# Mutating a minibinder against a Mucilaginibacter barrel protein

The target is an outer membrane protein from Mucilaginibacter with a beta-barrel domain; the sequence shown may cover only part of the protein. The binding site lies mostly on its strands, with nonpolar, polar and charged residues, and extends into loops.

Target sequence: MYSQPARTSIGIGAGINRPFKSGYGLGRDRVLQANIRLNNNLALMPLLGWETIAGGKNINDRSGFDAGFLNLAAKYFVSKNVFTYAGPSVYVGGSDGGVVGLGGSAGAGYNWNLDDYSSLEFSLRADALPTHLQAGTLIGLRVAYQFNFKPW

Starting binder, a 65-residue helical minibinder: DEIIEALEALFEGLFEDGFKELFFSIVASLNPEDRKAVEKAKKNFEKLKEAFKKFIEEMKKRRKK

This is the structural model for those sequences.
Amino acid sequence: MYSQPARTSIGIGAGINRPFKSGYGLGRDRVLQANIRLNNNLALMPLLGWETIAGGKNINDRSGFDAGFLNLAAKYFVSKNVFTYAGPSVYVGGSDGGVVGLGGSAGAGYNWNLDDYSSLEFSLRADALPTHLQAGTLIGLRVAYQFNFKPW
Amino acid sequence: DEIIEALEALFEGLFEDGFKELFFSIVASLNPEDRKAVEKAKKNFEKLKEAFKKFIEEMKKRRKK
């Protein structure tokens, strides 16, 4: 079986977020992502990351937590540069660590090609965290720098 | 200031040296025959870092006025 030349990018990203629930501080994430273009409108985007959500300042506020995650998303390009995406996630972690849970992510964004080899991705997203992490839904922003591989 | 805090969090997350080195090590391993493209990408990443740093500095100046 012959494969098409790869139309792949790999990217490094960072984000900020805030849970809808009160009692949390600023959330932060770091990600490694890849984009595998299937056609002009559709790409697969596996994304591996680490989430840190700060606790609140007040005594009765919620405790913060860390979690690792894998998101397997599909990206749909509504125009050359504008996309939406959605996909399921698996989270591992929490205040005591080690617990696995299912979640998801969806959002929209803009991809700015800087040159033939690199692009900058901006996204606005909503993440549904698994119930064991207790934060519920987050809203966030992410910026990613991406390296575009040449086809073989 | 929450806006400045958010911008600094994004900057620290994206441009942390260890994460950068991991990323470009992966990129170089997957593209061994085109070292010029990888070096150009590294230069572009450093330009982005300096631009983002300047933006944060300008935001701080505007807040002081």
């Amino acid at each position: 079986m012959y494969s098409q030349p790869a139309r792949t990018s790999i990217g490094i990203g960072a984000g900020i977020n805030r849970p809808f629930k009160s009692g949390y501080g600023l959330g932060r994430d770091r990600v490694l992502q890849a984009n595998i273009r299937l056609n002009n409108n559709l790409a697969l985007m596996p994304l591996l990351g680490w989430e840190t959500i700060a606790g609140g300042k007040n005594i009765n506020d919620r405790s913060g937590f860390d979690a690792g995650f894998l998101n397997l998303a599909a990206k749909y390009f509504v125009s050359k540069n504008v996309f939406t995406y959605a996909g399921p996630s698996v989270y591992v972690g929490g205040s005591d660590g080690g617990v696995v849970g299912l979640g998801g992510s969806a959002g929209a964004g803009y991809n700015w090609n800087l040159d033939d080899y690199s692009s900058l991705e901006f996204s606005l997203r909503a993440d549904a965290l698994p119930t064991h992490l207790q934060a519920g839904t987050l809203i966030g922003l992410r910026v990613a720098y991406q390296f575009n591989f040449k086809p073989w | 200031d929450e806006i400045i805090e958010a911008l600094e969090a994004l900057f620290e997350g994206l441009f942390e040296d260890g994460f950068k080195e991991l990323f470009f090590s992966i990129v170089a391993s997957l593209n061994p025959e085109d070292r010029k493209a990888v070096e150009k990408a590294k230069k572009n990443f450093e330009k982005l870092k300096e631009a983002f740093k300047k933006f944060i500095e300008e935001m701080k100046k505007r807040r002081k006025k």

All structures and binding changes here are computer predictions, not experimental observations. Each mutant is built from and compared with the reference, the best design up to that point. Mutations are always in the binder, and target residues are marked as such.

## Ala9 to Met, Val27 to Ala

Ala9 in helix 1 touches target Arg28, and Val27 in helix 2 rests on target Phe147. What happens when the first grows and the second shrinks?

Result: The modelled interaction gets weaker. Met9 adds target Leu26, which binder Glu5 no longer touches, while Ala27 leaves Phe147 and only grazes target Ile10. Lost nonpolar contact may contribute, but the mutations are not separated.

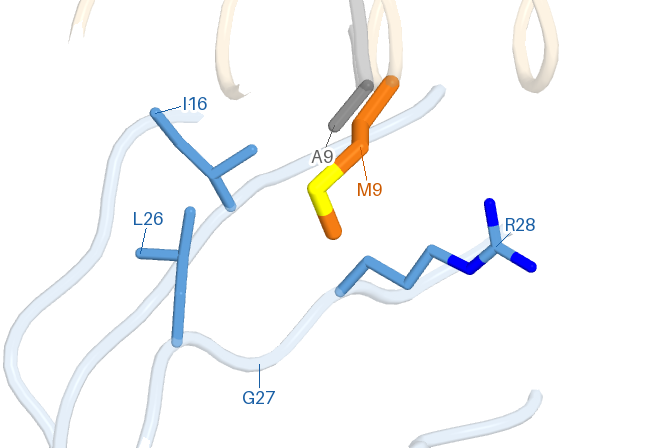
Ala9 to Met near target Leu26 and Arg28, with the old side chain gray, the new one orange and target residues blue. Throughout, dashed lines are the polar contacts of just the one model drawn; the discussion ignores those that don't recur across predictions.

## Leu10 to Lys

Leu10 in helix 1 lies against target Gly15 and Ile16. How does lysine fare here?

Result: Predicted binding is far weaker, and no reliable bound arrangement emerges. Glycine has no side chain, so leucine can lie close to the strand; burying a charge there is probably costly.

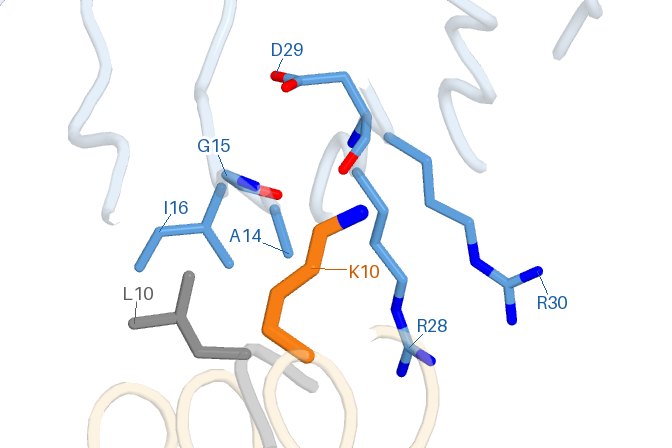
Leu10 to Lys, overlaid on the reference pose, near target Gly15 and Ile16.

## Leu30 to Lys, Phe45 to Gln

Leu30 in helix 2 meets target Phe149, and Phe45 in helix 3 meets target Tyr145. What follows when both become polar?

Result: The predicted effect is strongly negative. Lys30 makes no lasting contact, although Gln45 still touches Tyr145. Both mutations take nonpolar surface away from an aromatic partner, so either could be responsible.

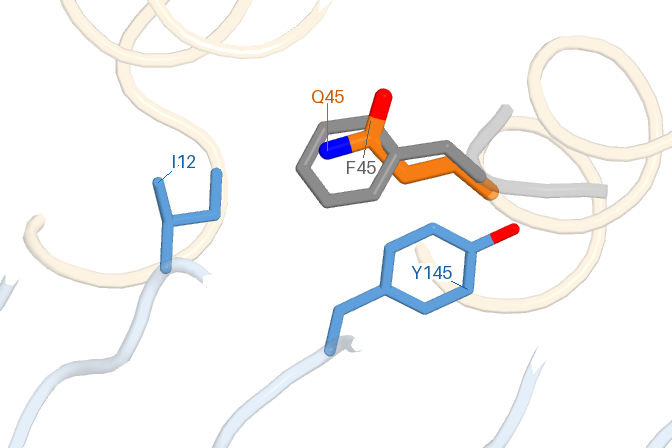
Phe45 to Gln beside target Ile12 and Tyr145.

## Ala41 to Ser

Ala41 in helix 3 touches target Phe147 and has a backbone hydrogen bond with target Tyr145. What does adding a hydroxyl do?

Result: It is predicted to boost binding, and this mutant becomes the reference. Ser41 keeps both contacts and adds a hydrogen bond to Tyr145. Elsewhere, binder Gly13 gains a backbone hydrogen bond with target Arg30. Serine probably suits this spot by supplying a polar partner with little added bulk.

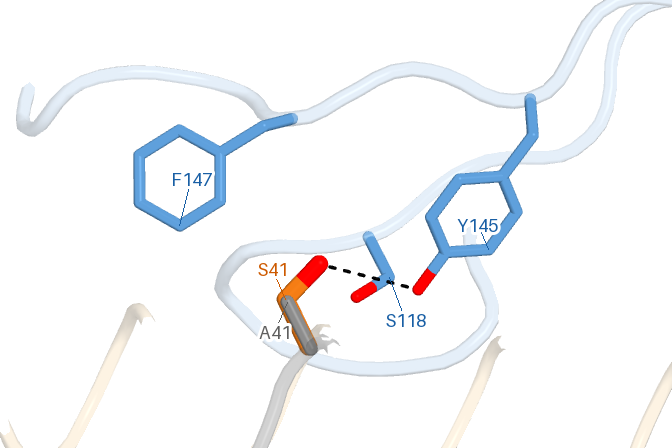
Ala41 to Ser among target Ser118, Tyr145 and Phe147.

## Ala6 to Leu, Val38 to Phe

Ala6 in helix 1 only brushes target Ile16, while Val38 in helix 3 sits against target Phe147. What is the effect of enlarging both?

Result: The mutant is a poorer predicted binder. Leu6 reaches target Ile16 and Leu26, but Phe38 scarcely meets Phe147, and the bond from Gly13 to target Arg30 disappears. The added bulk may shift how the helices sit.

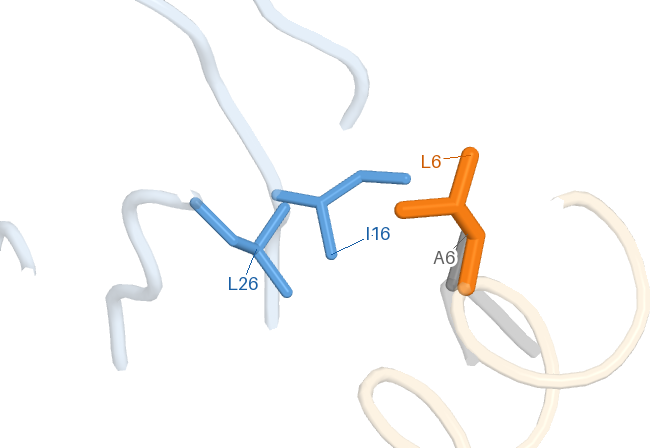
Ala6 to Leu near target Ile16 and Leu26.

## Ala9 to Gly, Phe19 to Ala

Ala9 contacts target Arg28, and Phe19 in helix 2 leans on target Arg30. How does trimming both affect binding?

Result: The modelled interaction gets much weaker. Gly9 hardly reaches Arg28, Ala19 only skims target Ile12, and binder Gly13 and Glu16 lose contacts with Arg30. Reduced contact surface and glycine's tendency to loosen helices are both plausible causes.

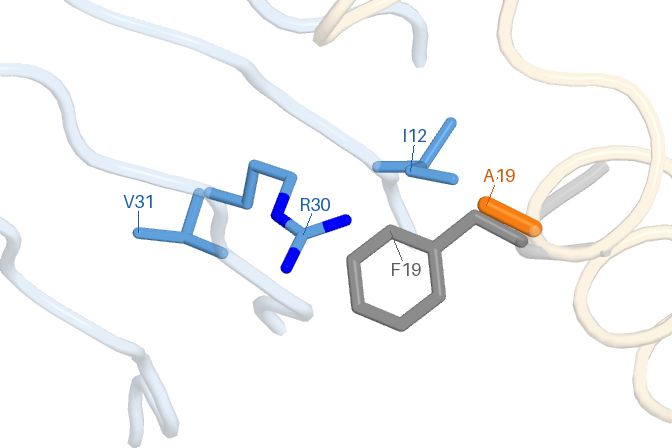
Phe19 to Ala near target Ile12, Arg30 and Val31.

## Ser41 to Gln

Ser41 hydrogen-bonds to target Tyr145 and touches target Phe147. How does a longer polar side chain compare?

Result: It is predicted to diminish binding sharply. Gln41 retains a hydrogen bond to Tyr145 and reaches target Tyr117, but the backbone bond is lost, as is binder Phe23's contact with Tyr145. Since alanine and serine both do better, space here is probably tight.

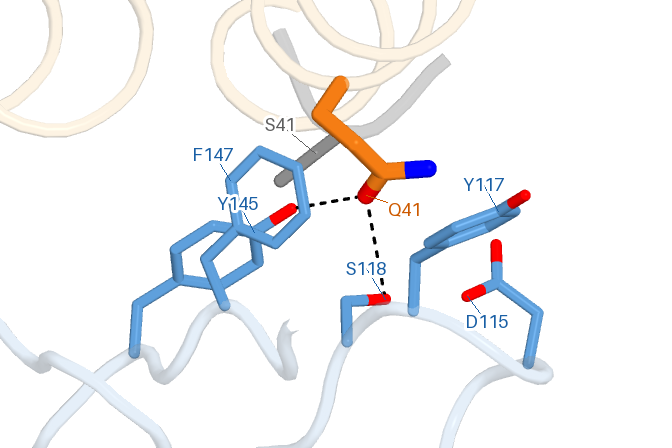
Ser41 to Gln among target Tyr117, Tyr145 and Phe147.

## Phe19 to Gln

The ring of Phe19 rests on target Arg30. What happens with glutamine in its place?

Result: Predicted binding is essentially unchanged, so Phe19 stays. Gln19 lies against target Ile12 instead, while the bond from Gly13 to Arg30 and a salt bridge from binder Lys40 to target Asp115 vanish. An aromatic ring appears unnecessary here.

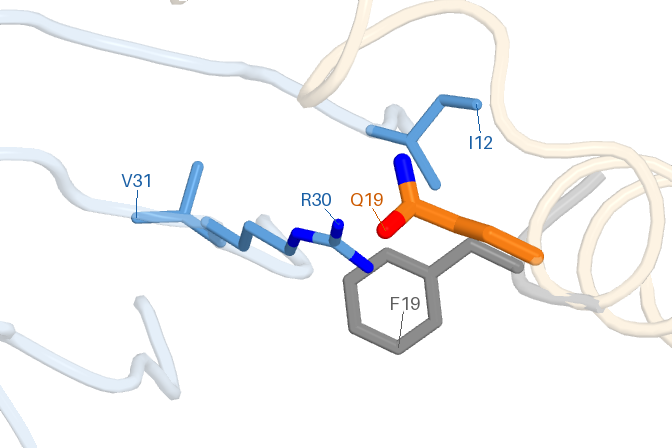
Phe19 to Gln near target Ile12 and Arg30.

## Glu12 to Tyr, Leu48 to Ile

Glu12 in helix 1 forms a salt bridge with target Arg28, and Leu48 in helix 3 touches target Leu120. What does this pair do?

Result: The predicted effect is about neutral, and neither mutation is kept. Tyr12 trades the salt bridge for a backbone hydrogen bond with target Arg30, while Ile48 adds target Leu114 and Tyr145. Gains and losses may cancel, or both changes may matter little.

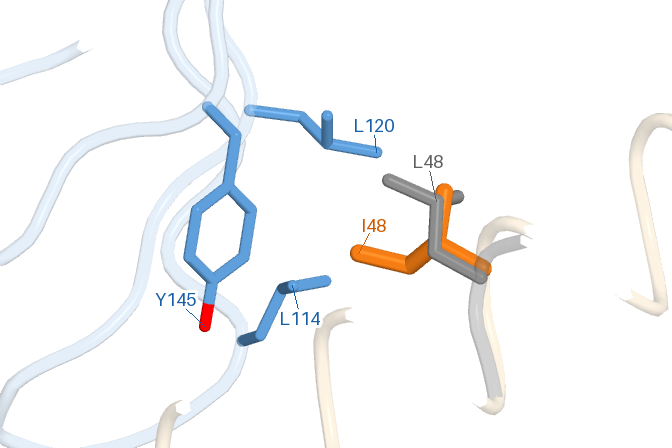
Leu48 to Ile among target Leu114, Leu120 and Tyr145.

## Ala9 to Leu, Ala37 to Met

Ala9 sits by target Arg28, and Ala37 in helix 3 touches target Tyr117 and Phe147. How do longer nonpolar side chains fare?

Result: Predicted binding is weaker. Leu9 adds target Leu26, but Met37 loses Phe147, binder Leu10 loses target Ile16, and binder Asp34 loses a hydrogen bond to Tyr117. One or both alanines may allow a closer fit.

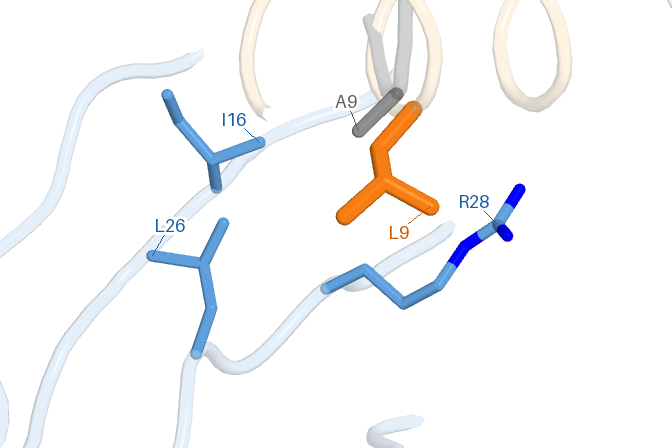
Ala9 to Leu near target Ile16, Leu26 and Arg28.

## Leu14 to Trp, Phe23 to His

Leu14 in helix 1 covers target Ile12 and Gly13. Phe23 in helix 2 spans target Ile10, Gly11, Ile12 and Tyr145. What comes of changing both?

Result: This is a far poorer predicted binder, with no dependable placement on the target. Tryptophan might crowd the strand, and histidine brings polarity to a largely nonpolar patch; their separate effects are unknown.

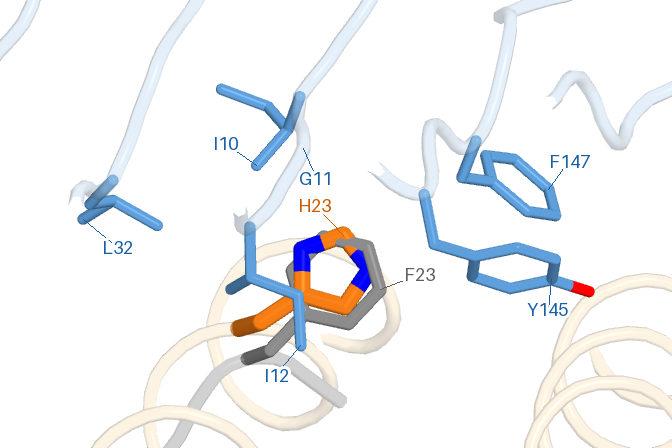
Phe23 to His near target Ile10, Gly11, Ile12 and Tyr145.

## Leu14 to Glu, Phe24 to His

Leu14 lies over target Ile12 and Gly13, whereas Phe24 in helix 2 only grazes target Tyr145. How does the interface respond to these substitutions?

Result: The predicted effect is severely negative, and the binding arrangement is again uncertain. A charge against the nonpolar strand is a plausible cause, though replacing Phe24 could also disturb the binder's fold.

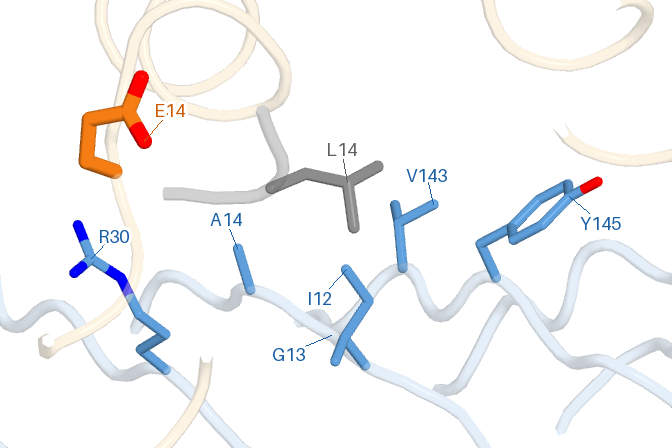
Leu14 to Glu, overlaid on the reference pose, near target Ile12, Gly13 and Val143.

## Phe23 to Glu

Phe23 bridges target Tyr145 and the strand running from target Ile10 to Ile12. What does glutamate do there?

Result: The modelled interaction gets far weaker. Glu23 still meets the strand but loses Tyr145, and binder contacts with target Arg30 thin out. Glutamate probably covers too little of this surface and is costly to bury.

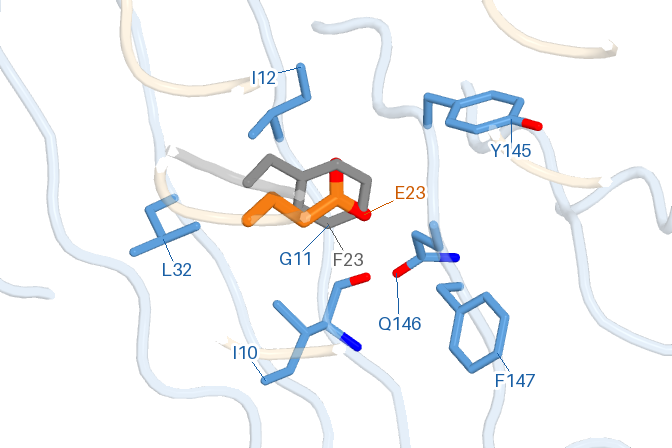
Phe23 to Glu near target Ile10, Gly11, Ile12 and Tyr145.

## Phe45 to Met

In the reference, Phe45 touches target Ile12 and Tyr145. How does a flexible nonpolar side chain compare?

Result: Predicted binding is much weaker. Met45 keeps Tyr145 but loses Ile12. Together with the earlier glutamine mutant, this suggests that the ring's shape matters beyond being nonpolar.

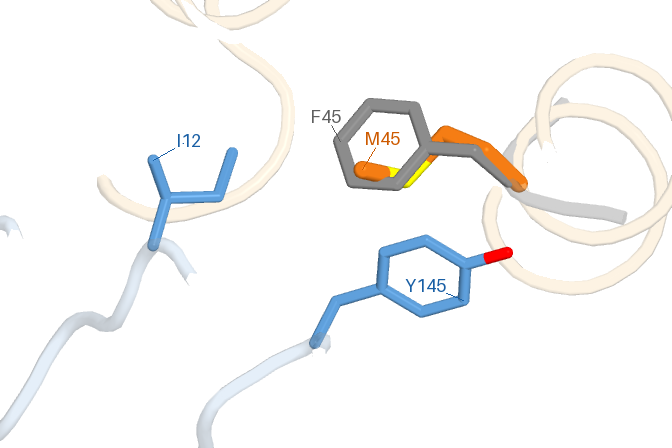
Phe45 to Met beside target Ile12 and Tyr145.

## Val38 to Ile, Leu48 to Val

Val38 contacts target Phe147, and Leu48 contacts target Leu120. What happens when one gains a carbon and the other loses one?

Result: The modelled interaction gets stronger, making this the new reference. Both residues keep their partners. Elsewhere, binder Leu14 gains target Val143, binder Ile26 gains target Leu32, and Phe45 gains a backbone hydrogen bond with target Tyr145. The binder may settle more snugly, but neither mutation can be credited alone.

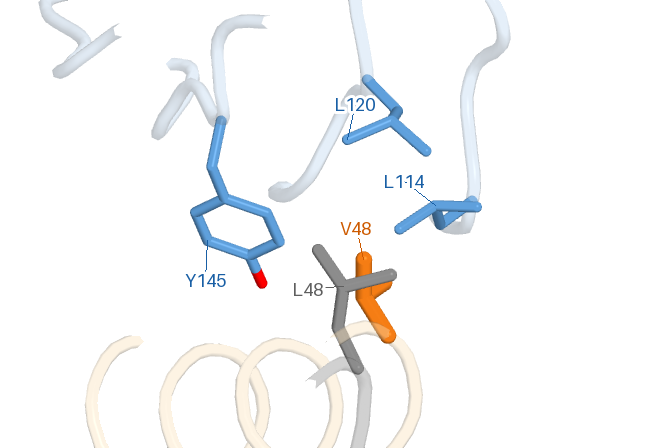
Leu48 to Val near target Leu114, Leu120 and Tyr145.

## Phe23 to Ile, Phe52 to Tyr

Phe23 now touches target Ile10, Gly11, Ile12, Tyr145 and Gln146. Phe52 in helix 3 has no consistent target partner. What do these mutations change?

Result: They are predicted to diminish binding greatly. Ile23 loses Tyr145 and Gln146, while Tyr52 still makes no lasting contact. Isoleucine's shorter reach is a likely factor, although an indirect effect of Tyr52 cannot be excluded.

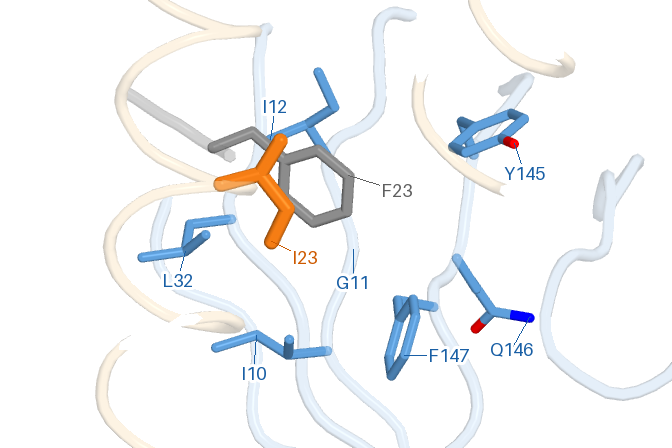
Phe23 to Ile near target Ile10, Ile12, Tyr145 and Gln146.

## Leu22 to Trp

Leu22 in helix 2 makes no sustained contact with the target. What does a larger side chain do here?

Result: Predicted binding stays about level, so Leu22 remains. Trp22 reaches target Leu32, but binder Ile26 loses target Ile10 and Leu32. The new contact seems to replace existing ones.

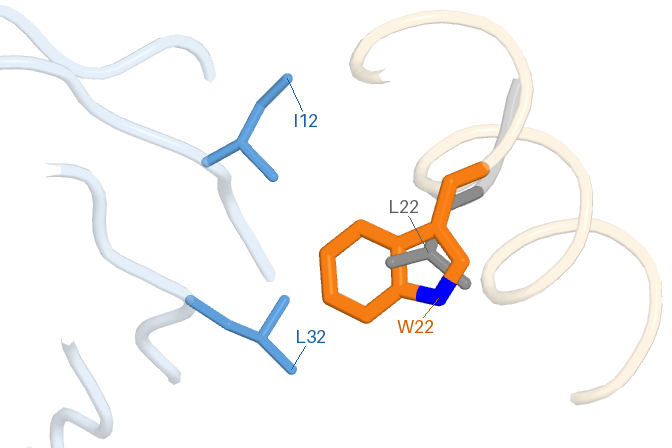
Leu22 to Trp near target Ile12 and Leu32.

## What the target wants from a binder

The best design carries Ala41 to Ser, Val38 to Ile and Leu48 to Val. It is a far better predicted binder than the start, and its interface is modelled with confidence.

Final sequence: DEIIEALEALFEGLFEDGFKELFFSIVASLNPEDRKAIEKSKKNFEKVKEAFKKFIEEMKKRRKK

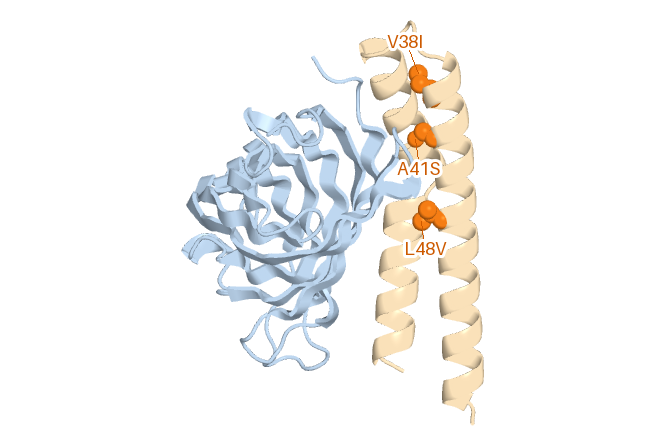
The final complex, with the target pale blue, the binder pale orange and side chains that differ from the start as orange spheres.

The predictions favor nonpolar side chains over the target's glycine- and isoleucine-rich strand: Leu10 against target Gly15 and Ile16, and Phe23 and Phe45 reaching both target Ile12 and Tyr145. Leu14 also appears worth keeping, though it is only changed in paired mutations.

At binder position 41, the predictions favor a small hydrogen-bonding residue, serine, which in the final design bonds to target Ser118 and Tyr145. Ile38 against target Phe147 and Val48 against target Leu120 are favored as a pair. Around these, binder Glu16, Asp34 and Lys40 form salt bridges with target Arg30, Lys150 and Asp115, respectively, though their value is untested. Position 19 tolerates glutamine, and position 22 tryptophan.

The predictions argue against charge at binder positions 10 and 23, a long side chain at 41, and giving up the ring at 45. Every mutant that enlarges Ala6, Ala9 or Ala37 is also a poorer predicted binder, though each carries more than one mutation. Reaching a new target residue is no guarantee of stronger predicted binding when other contacts are lost along the way.